Side-chain swaps in a minibinder against an FXSXX-COOH protein

The target was an FXSXX-COOH protein from Streptosporangiaceae, and the sequence used may represent a single domain. The site was a largely helical surface with adjoining loops, combining acidic and nonpolar side chains.

Target sequence: MTPLEHTLAKALTEVVRLDLSDGDAITPAATMQVIEPVAVLLQELSEQDRQALADLIDQFSQQETYPERQLTAWEAPETLGLLA

Starting sequence of the 94-residue binder: SEEEEIEELKIKIERIRYRRRIAKRKARRKVRKHGNEEYYEELDELIIEYIAVLKKYRKVKKNNGSADEYIELVEEFEEVLEKYEEFIEEIDNN

In silico complex, binder last:
């Protein structure tokens, strides 16, 4: 795993964390308008690369100390369309 | 068929997950307005329980689990959702 790949995977995980809004500033629908184009772009990756990215994000979830951040990271591969 | 039953159970799980997301957002808003740090800790515990059920769901799907395993998952998801709803009522009554 290169540092570039590691950093980009963390960045993708942070985008999914828009879902941590409590609904005062951004709705769930508006959150998905941000995430959906990202998921579309990720379909350009091979299936092997999508799985590798999913595995890396899963490792980040295991390192989270705050439960809400851990949950969002745990769900991120599914939200980003990385799982088959 | 068992395959049709599993698909129905998966749909039910997704409906419960959606309702849990709504309940969690409502609970967080109420905890923030209340300001009691013990409620933040209780919410964190509910999230941890939900993660445990999610990990089990992923494993059952990966292992091509039986309808009985999915029925158990539905019950576990429903139990966690009920705990969120009870938590919201607790805050409302204090």
């Amino acid at each position: 795993m290169t540092p570039l790949e590691h950093t980009l995977a963390k960045a993708l995980t942070e985008v999914v964390r828009l879902d941590l809004s409590d609904g005062d500033a951004i709705t769930p629908a508006a959150t998905m308008q941000v995430i959906e184009p990202v998921a579309v772009l990720l379909q350009e990756l091979s299936e092997q690369d999508r799985q590798a990215l999913a595995d890396l994000i899963d490792q980040f979830s295991q390192q989270e100390t705050y439960p809400e951040r851990q949950l969002t990271a745990w769900e991120a591969p599914e939200t980003l369309g990385l799982l088959a | 068929s068992e395959e049709e039953e599993i698909e129905e159970l998966k749909i039910k799980i997704e409906r419960i997950r959606y309702r849990r997301r709504i309940a969690k957002r409502k609970a967080r808003r109420k905890v923030r307005k209340h300001g009691n740090e013990e409620y933040y800790e209780e919410l964190d515990e509910l999230i941890i329980e939900y993660i445990a059920v999610l990990k089990k769901y992923r494993k059952v799907k990966k292992n091509n689990g039986s309808a009985d395993e999915y029925i158990e998952l539905v019950e576990e998801f429903e139990e966690v959702l009920e705990k969120y709803e009870e938590f919201i009522e607790e805050i409302d009554n204090n």

All structures and binding outcomes were computed, and none was measured. The starting binder laid two helices against the site. Helix 1 presented arginines and a lysine to the target's Asp19, Asp22, Asp24, Glu68, Glu75 and Glu78, while helix 2 covered the target's Pro67, Leu71 and Trp74. Every swap was made in the binder, and each trial was compared with the parent sequence, the best design up to that point.

Trial 1. Here D44E with Y50N lowered predicted binding. In helix 2 of the parent sequence, Asp44 had rested against the target's Pro67 and Tyr50 against its Leu71. The swaps lengthened the acid and replaced an aromatic ring with a small amide. The variant could not be placed reliably on the target, so neither change could be singled out.

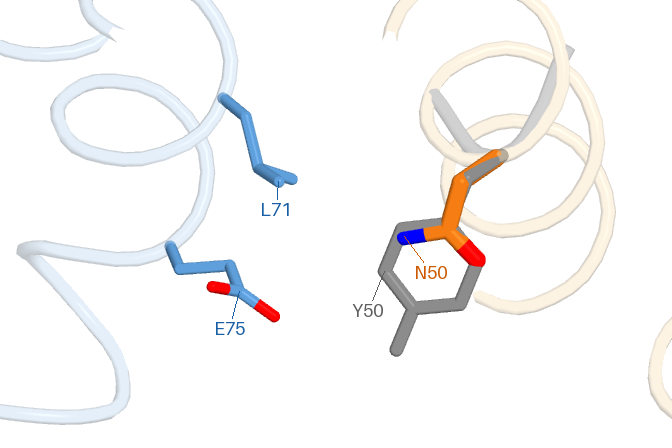
Y50N near target Leu71 and Glu75, with the variant laid onto the earlier design's pose and the old side chain in gray, the new one in orange and target residues in blue. These views use one predicted model apiece and draw its polar contacts as dashes; only those that persist from model to model count as bonds in the text.

Trial 2. Carrying R17H and R25L, the binder formed a predicted interaction far weaker than that of the parent sequence. In helix 1, Arg17 had formed salt bridges with the target's Glu75 and Glu78. Arg25 had paired with target Asp19, hydrogen-bonded to the Ile26 backbone and touched Pro28. No dependable pose emerged, plausibly because both swaps withdrew positive charge from an acidic surface.

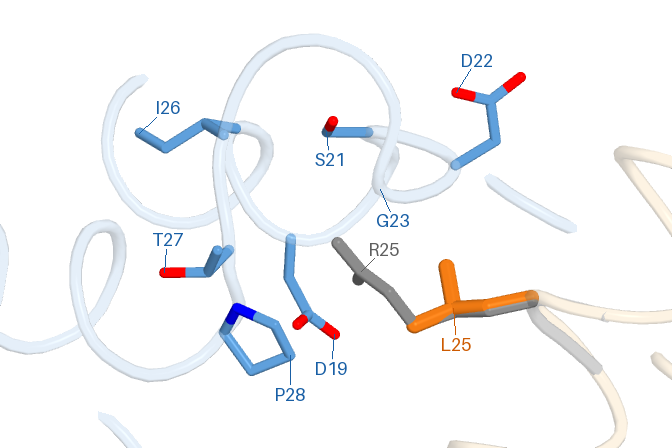
R25L near target Asp19, Ile26 and Pro28, with the variant laid onto the earlier design's pose.

Trial 3. The R28K, R58Y variant was predicted to be a worse binder than the parent sequence. Arg28 in helix 1 had lain against the target's Glu68 and paired with its charge. Arg58 in helix 2 had paired with target Asp58 and held Trp74 through side-chain contact and a hydrogen bond to its backbone. Lysine retained a charge and tyrosine offered a ring, but neither has arginine's guanidinium group of hydrogen-bond donors. The variant's placement was uncertain.

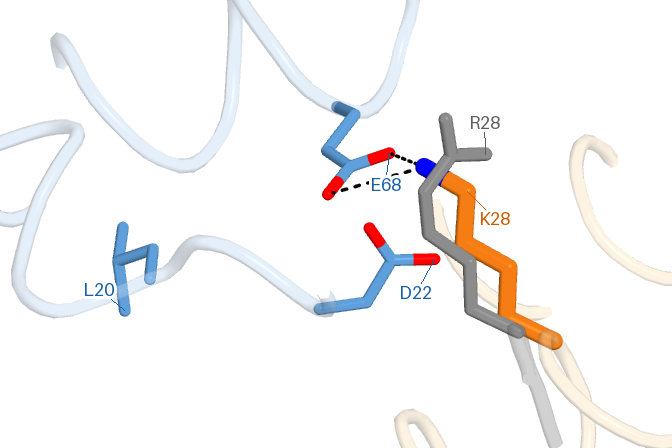
R28K near target Leu20, Asp22 and Glu68.

Trial 4. The variant with R29L and R58V was classed by the prediction as affinity-lowering. Arg29 in helix 1 had formed a salt bridge with the target's Asp24, and Arg58 another with target Asp58. Neither nonpolar replacement could supply such a pairing, which may explain the loss, although the new contacts could not be established.

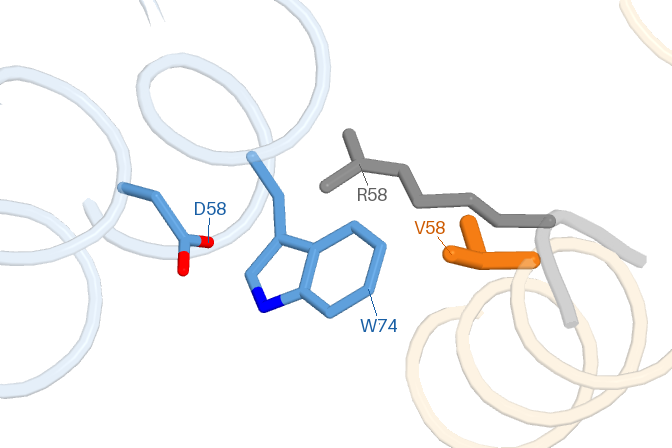
R58V near target Asp58 and Trp74.

Trial 5. For R25K, R29K and L54A together, the prediction was enhanced binding. Lys29 preserved the salt bridge with the target's Asp24. Lys25 gave up the arginine's contacts and instead lay against target Asp19, hydrogen-bonding to its backbone. In helix 2, Ala54 still touched target Trp74 but no longer reached Glu75, and binder Ile51 lost contact with target Gln70. Keeping both charges probably suited the acidic site, but these contacts did not explain the gain. All three swaps were carried forward.

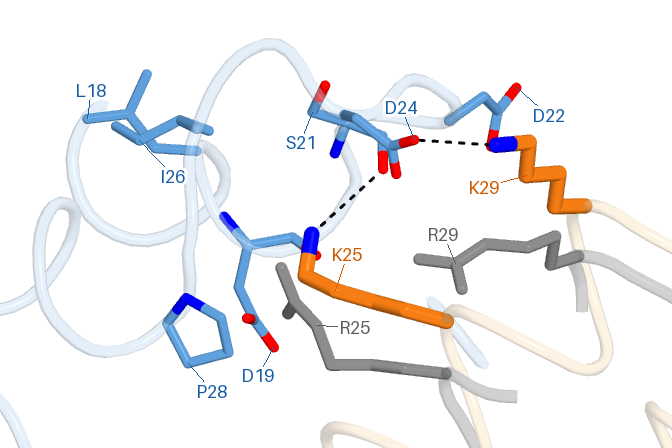
R25K and R29K near target Asp19, Asp24, Ile26 and Pro28.

Trial 6. In the I51H, R58Q variant, the modelled association was far weaker than in the parent sequence. Ile51 had contacted the target's Leu71, while Arg58 had lain against target Trp74 and Leu83 and hydrogen-bonded to the Trp74 backbone. No reliable complex was obtained. A polar ring beside a leucine and a shorter, uncharged side chain at position 58 could each have contributed.

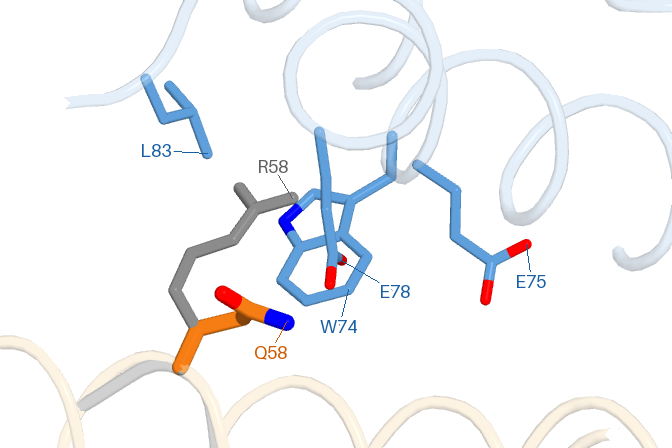
R58Q near target Trp74, Glu78 and Leu83, with the variant laid onto the earlier design's pose.

Trial 7. Here R28H with R58F sharply lowered predicted binding. In the parent sequence, Arg28 linked the target's Asp22 and Glu68 and donated a hydrogen bond to its Leu20 backbone. Histidine is shorter and mostly neutral, and phenylalanine could not reproduce the hydrogen bond from Arg58 to target Trp74. Both were plausible costs, though the variant's position on the target remained unresolved.

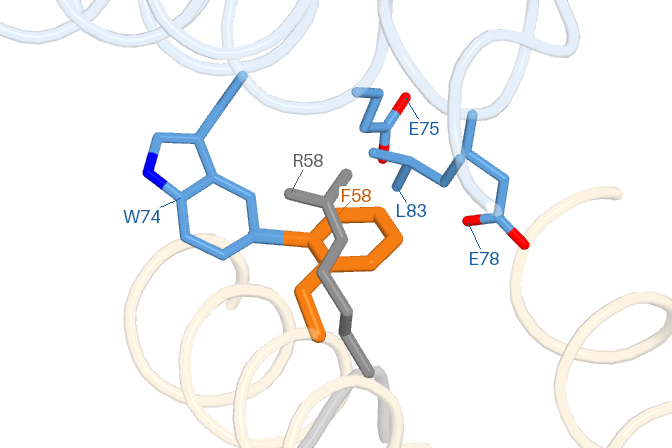
R58F near target Trp74, Glu78 and Leu83.

Trial 8. Carrying K24M and I51L, the binder formed a stronger predicted interaction than the parent sequence did. At position 24 in helix 1, a salt bridge with the target's Glu68 gave way to close contact between methionine and the same residue. Whereas Ile51 had touched only target Leu71, Leu51 also reached Gln70 and Trp74. Leucine branches farther from the backbone and may have fitted this surface better, but its share of the gain was not isolated. Both swaps were kept.

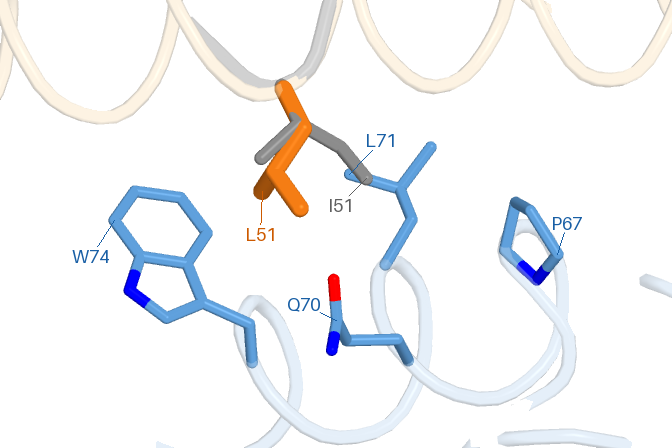
I51L near target Gln70, Leu71 and Trp74.

Trial 9. The R28Q, Y50N, A54L variant was predicted to be a far worse binder than the parent sequence. Gln28 hydrogen-bonded to the target's Glu68 but lost the arginine's salt bridge and its hold on target Leu20. Asn50 only grazed target Leu71, and Leu54 reached target Glu75 as well as Trp74. Elsewhere, binder Arg58 gained a salt bridge with target Asp58, while binder Lys25 lost one with target Asp19. Weaker anchoring of helix 1 was a possible cause.

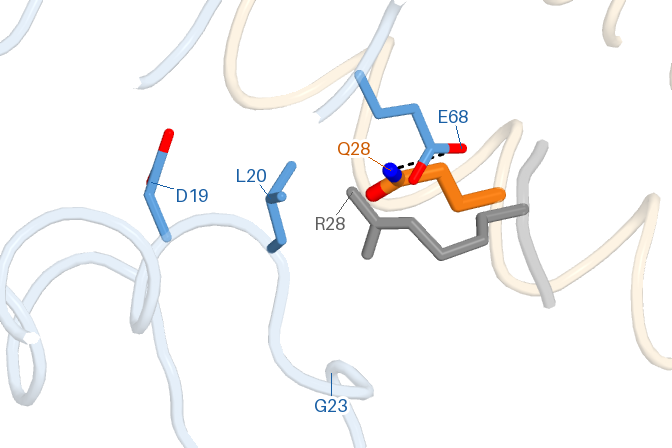
R28Q near target Leu20 and Glu68.

Trial 10. The variant with I47V and Y50N was classed by the prediction as affinity-enhancing. Both smaller helix 2 residues kept their partners, Val47 against the target's Pro67, Glu68 and Leu71, and Asn50 against its Leu71. In helix 1, Arg17 gained contact with target Glu75 and a hydrogen bond to Thr79, and Tyr18 met target Met32. Binder Glu14 was no longer crowded against the like charge of target Glu78, although salt bridges from Arg17 to that residue and from Lys25 to target Asp19 were lost. The binder may have settled differently on the site. Both swaps were kept, and the earlier losses with Y50N evidently depended on its context.

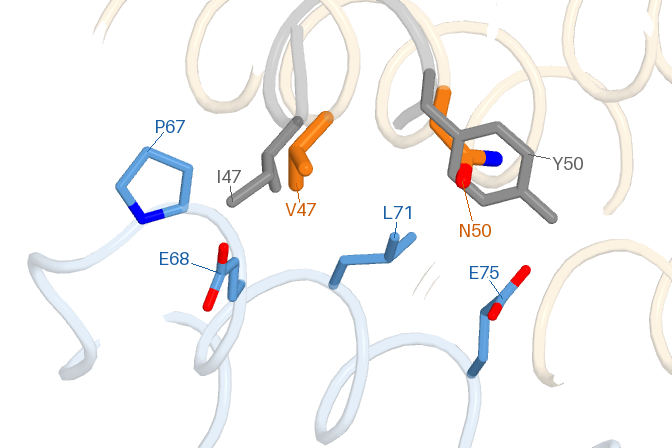
I47V and Y50N near target Pro67, Glu68, Leu71 and Glu75.

Trial 11. For R28E, L43T and R58Q together, the prediction was greatly reduced binding. Leu43 in helix 2 had only brushed the target's Glu68, but Arg28 had formed a salt bridge with it, and Arg58 now paired with target Asp58 and Glu78. No trustworthy pose was found. Reversing one charge and removing another probably worked against this acidic surface.

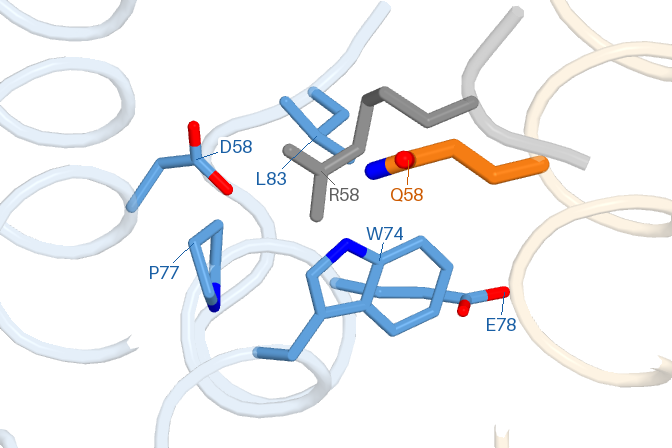
R58Q near target Asp58, Trp74, Glu78 and Leu83.

Trial 12. In the E14K, K29E, N50S variant, the modelled association was weaker than in the parent sequence. Glu14 had been only marginally in touch with the target's Glu78, and Lys14 found no stable partner. Ser50 maintained contact with target Leu71. Glu29 hydrogen-bonded to the target's Gly23 backbone, but forfeited the salt bridge with Asp24 and sat near the like charge of Asp22. This reversal was the likeliest cost, even though binder Asp44 was relieved of its closeness to target Glu68.

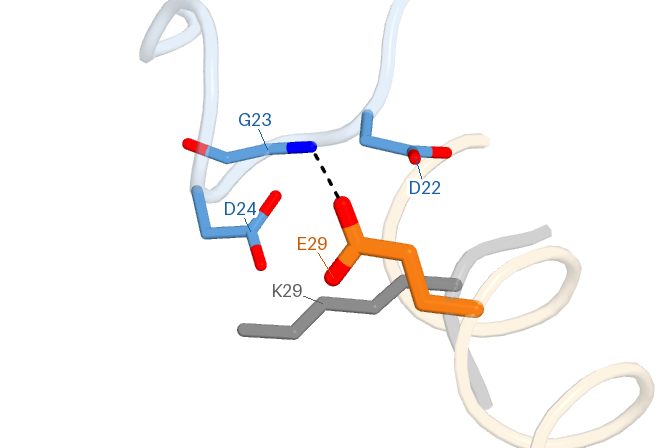
K29E near target Asp22, Gly23 and Asp24.

Trial 13. Here R21Y with R28Q greatly lowered predicted binding. In helix 1, Tyr21 replaced a salt bridge to the target's Asp19 with a hydrogen bond and added contacts with target Pro28 and Met32. Gln28 stayed against target Glu68 but lost the charge pairing and the Leu20 contacts. Binder Lys25 paired with target Asp19, whereas Met24 lost contact with target Glu68 and Leu71, and Arg17 no longer lay against target Glu75. The added aromatic contacts apparently did not offset these losses.

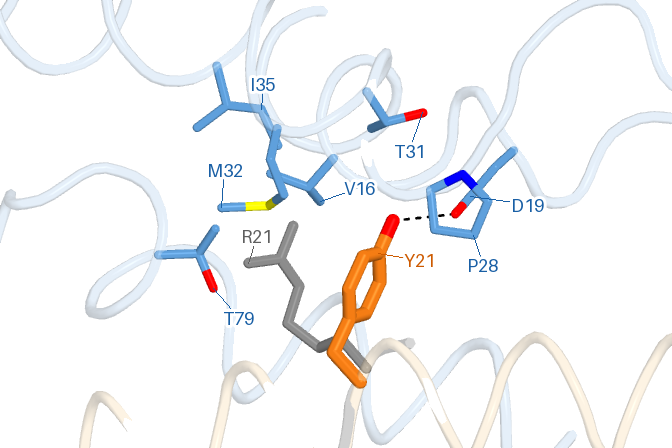
R21Y near target Asp19, Pro28 and Met32.

Trial 14. Carrying R21K and E78N, the binder formed a predicted interaction that roughly matched that of the parent sequence. Lys21 retained the salt bridge with the target's Asp19 and added a hydrogen bond to target Thr79, suggesting that either basic residue could serve here. Binder position 78, in helix 3, had no lasting target contact before or after. The swaps were not carried forward.

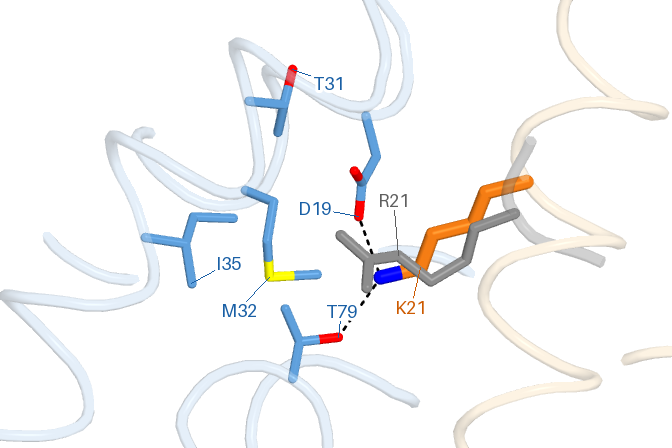
R21K near target Asp19 and Thr79.

Trial 15. The L51M, R58Q variant was predicted to be a far worse binder than the parent sequence, and could not be positioned with confidence. Leu51 had fitted against the target's Gln70, Leu71 and Trp74. Methionine preserved its nonpolar character, so suspicion fell mainly on glutamine, which could not replace the salt bridges from Arg58 to target Asp58 and Glu78.

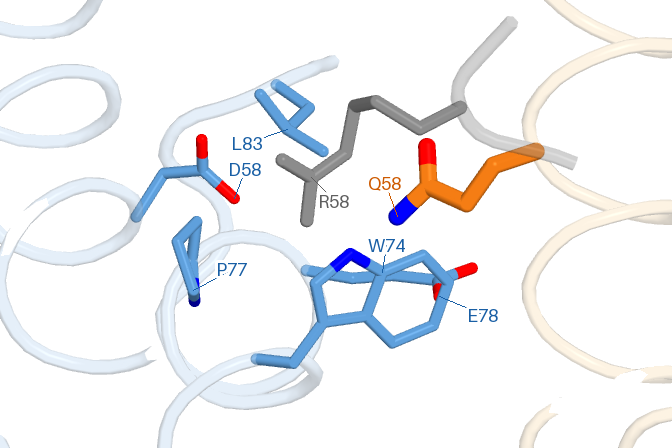
R58Q near target Asp58, Trp74, Glu78 and Leu83.

Trial 16. The variant with R20H, K29N and K55L was classed by the prediction as strongly affinity-lowering. In helix 1, Arg20 had paired with the target's Glu75 and Lys29 with its Asp24. In helix 2, Lys55 had lain along target Trp74. The variant lacked a well-defined pose, consistent with the removal of positive charge across the binding face.

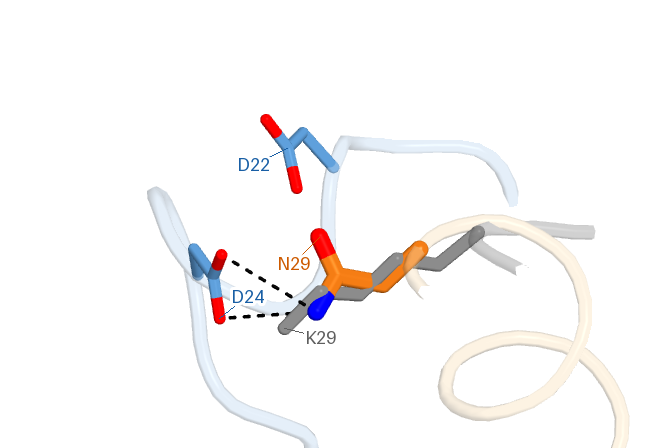
K29N near target Asp22 and Asp24.

Trial 17. For V47I, L51E and K55E together, the prediction was greatly reduced binding, with no reliable placement. V47I restored the starting residue beside the target's Pro67, Glu68 and Leu71. The other swaps introduced acids where Leu51 and Lys55 had covered target Trp74. Negative charge against this nonpolar patch, on an already acidic target, was the more probable cause.

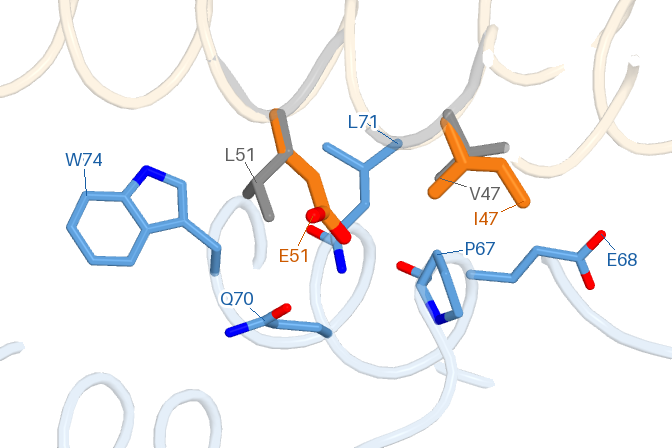
V47I and L51E near target Pro67, Glu68, Gln70, Leu71 and Trp74, with the variant laid onto the earlier design's pose.

The best design overall was that of trial 10, carrying K24M, R25K, R29K, I47V, Y50N, I51L and L54A. Its interface was modelled with confidence, and it was predicted to bind far better than the starting design.

Final sequence: SEEEEIEELKIKIERIRYRRRIAMKKARKKVRKHGNEEYYEELDELVIENLAVAKKYRKVKKNNGSADEYIELVEEFEEVLEKYEEFIEEIDNN

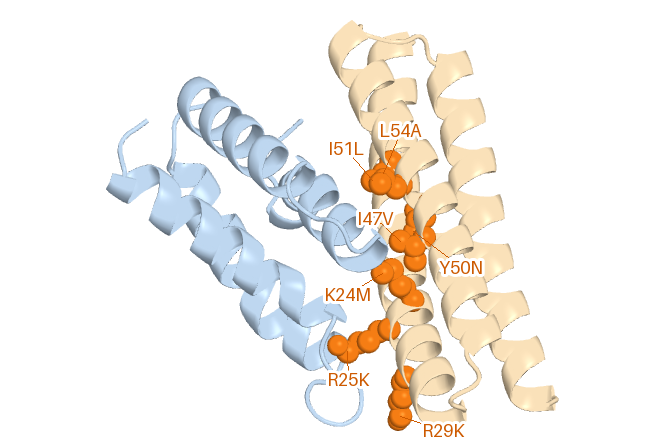
The whole final complex, with the target in pale blue, the binder in pale orange and side chains that differ from the start as orange spheres.

The predictions favored a basic helix 1, with binder Arg17 and Arg20 at the target's Glu75, arginine or lysine at position 21 facing target Asp19, Lys25 against the target backbone there, Lys29 at target Asp24 and Arg32 at target Asp22. They also favored Arg28, linking target Leu20 and Glu68, and Arg58, spanning target Asp58, Trp74 and Glu78. Every variant that replaced either arginine fared worse, although neither was changed alone. Over the target's Pro67, Leu71 and Trp74, the preferred binder surface was largely nonpolar and modest in bulk, comprising Met24, Val47, Ile48, Leu51 and Ala54, flanked by Asn50 and Lys55. The predictions argued against stripping positive charge from the binding face, placing acids at binder positions 28, 29, 51 or 55, and putting polar side chains at position 51.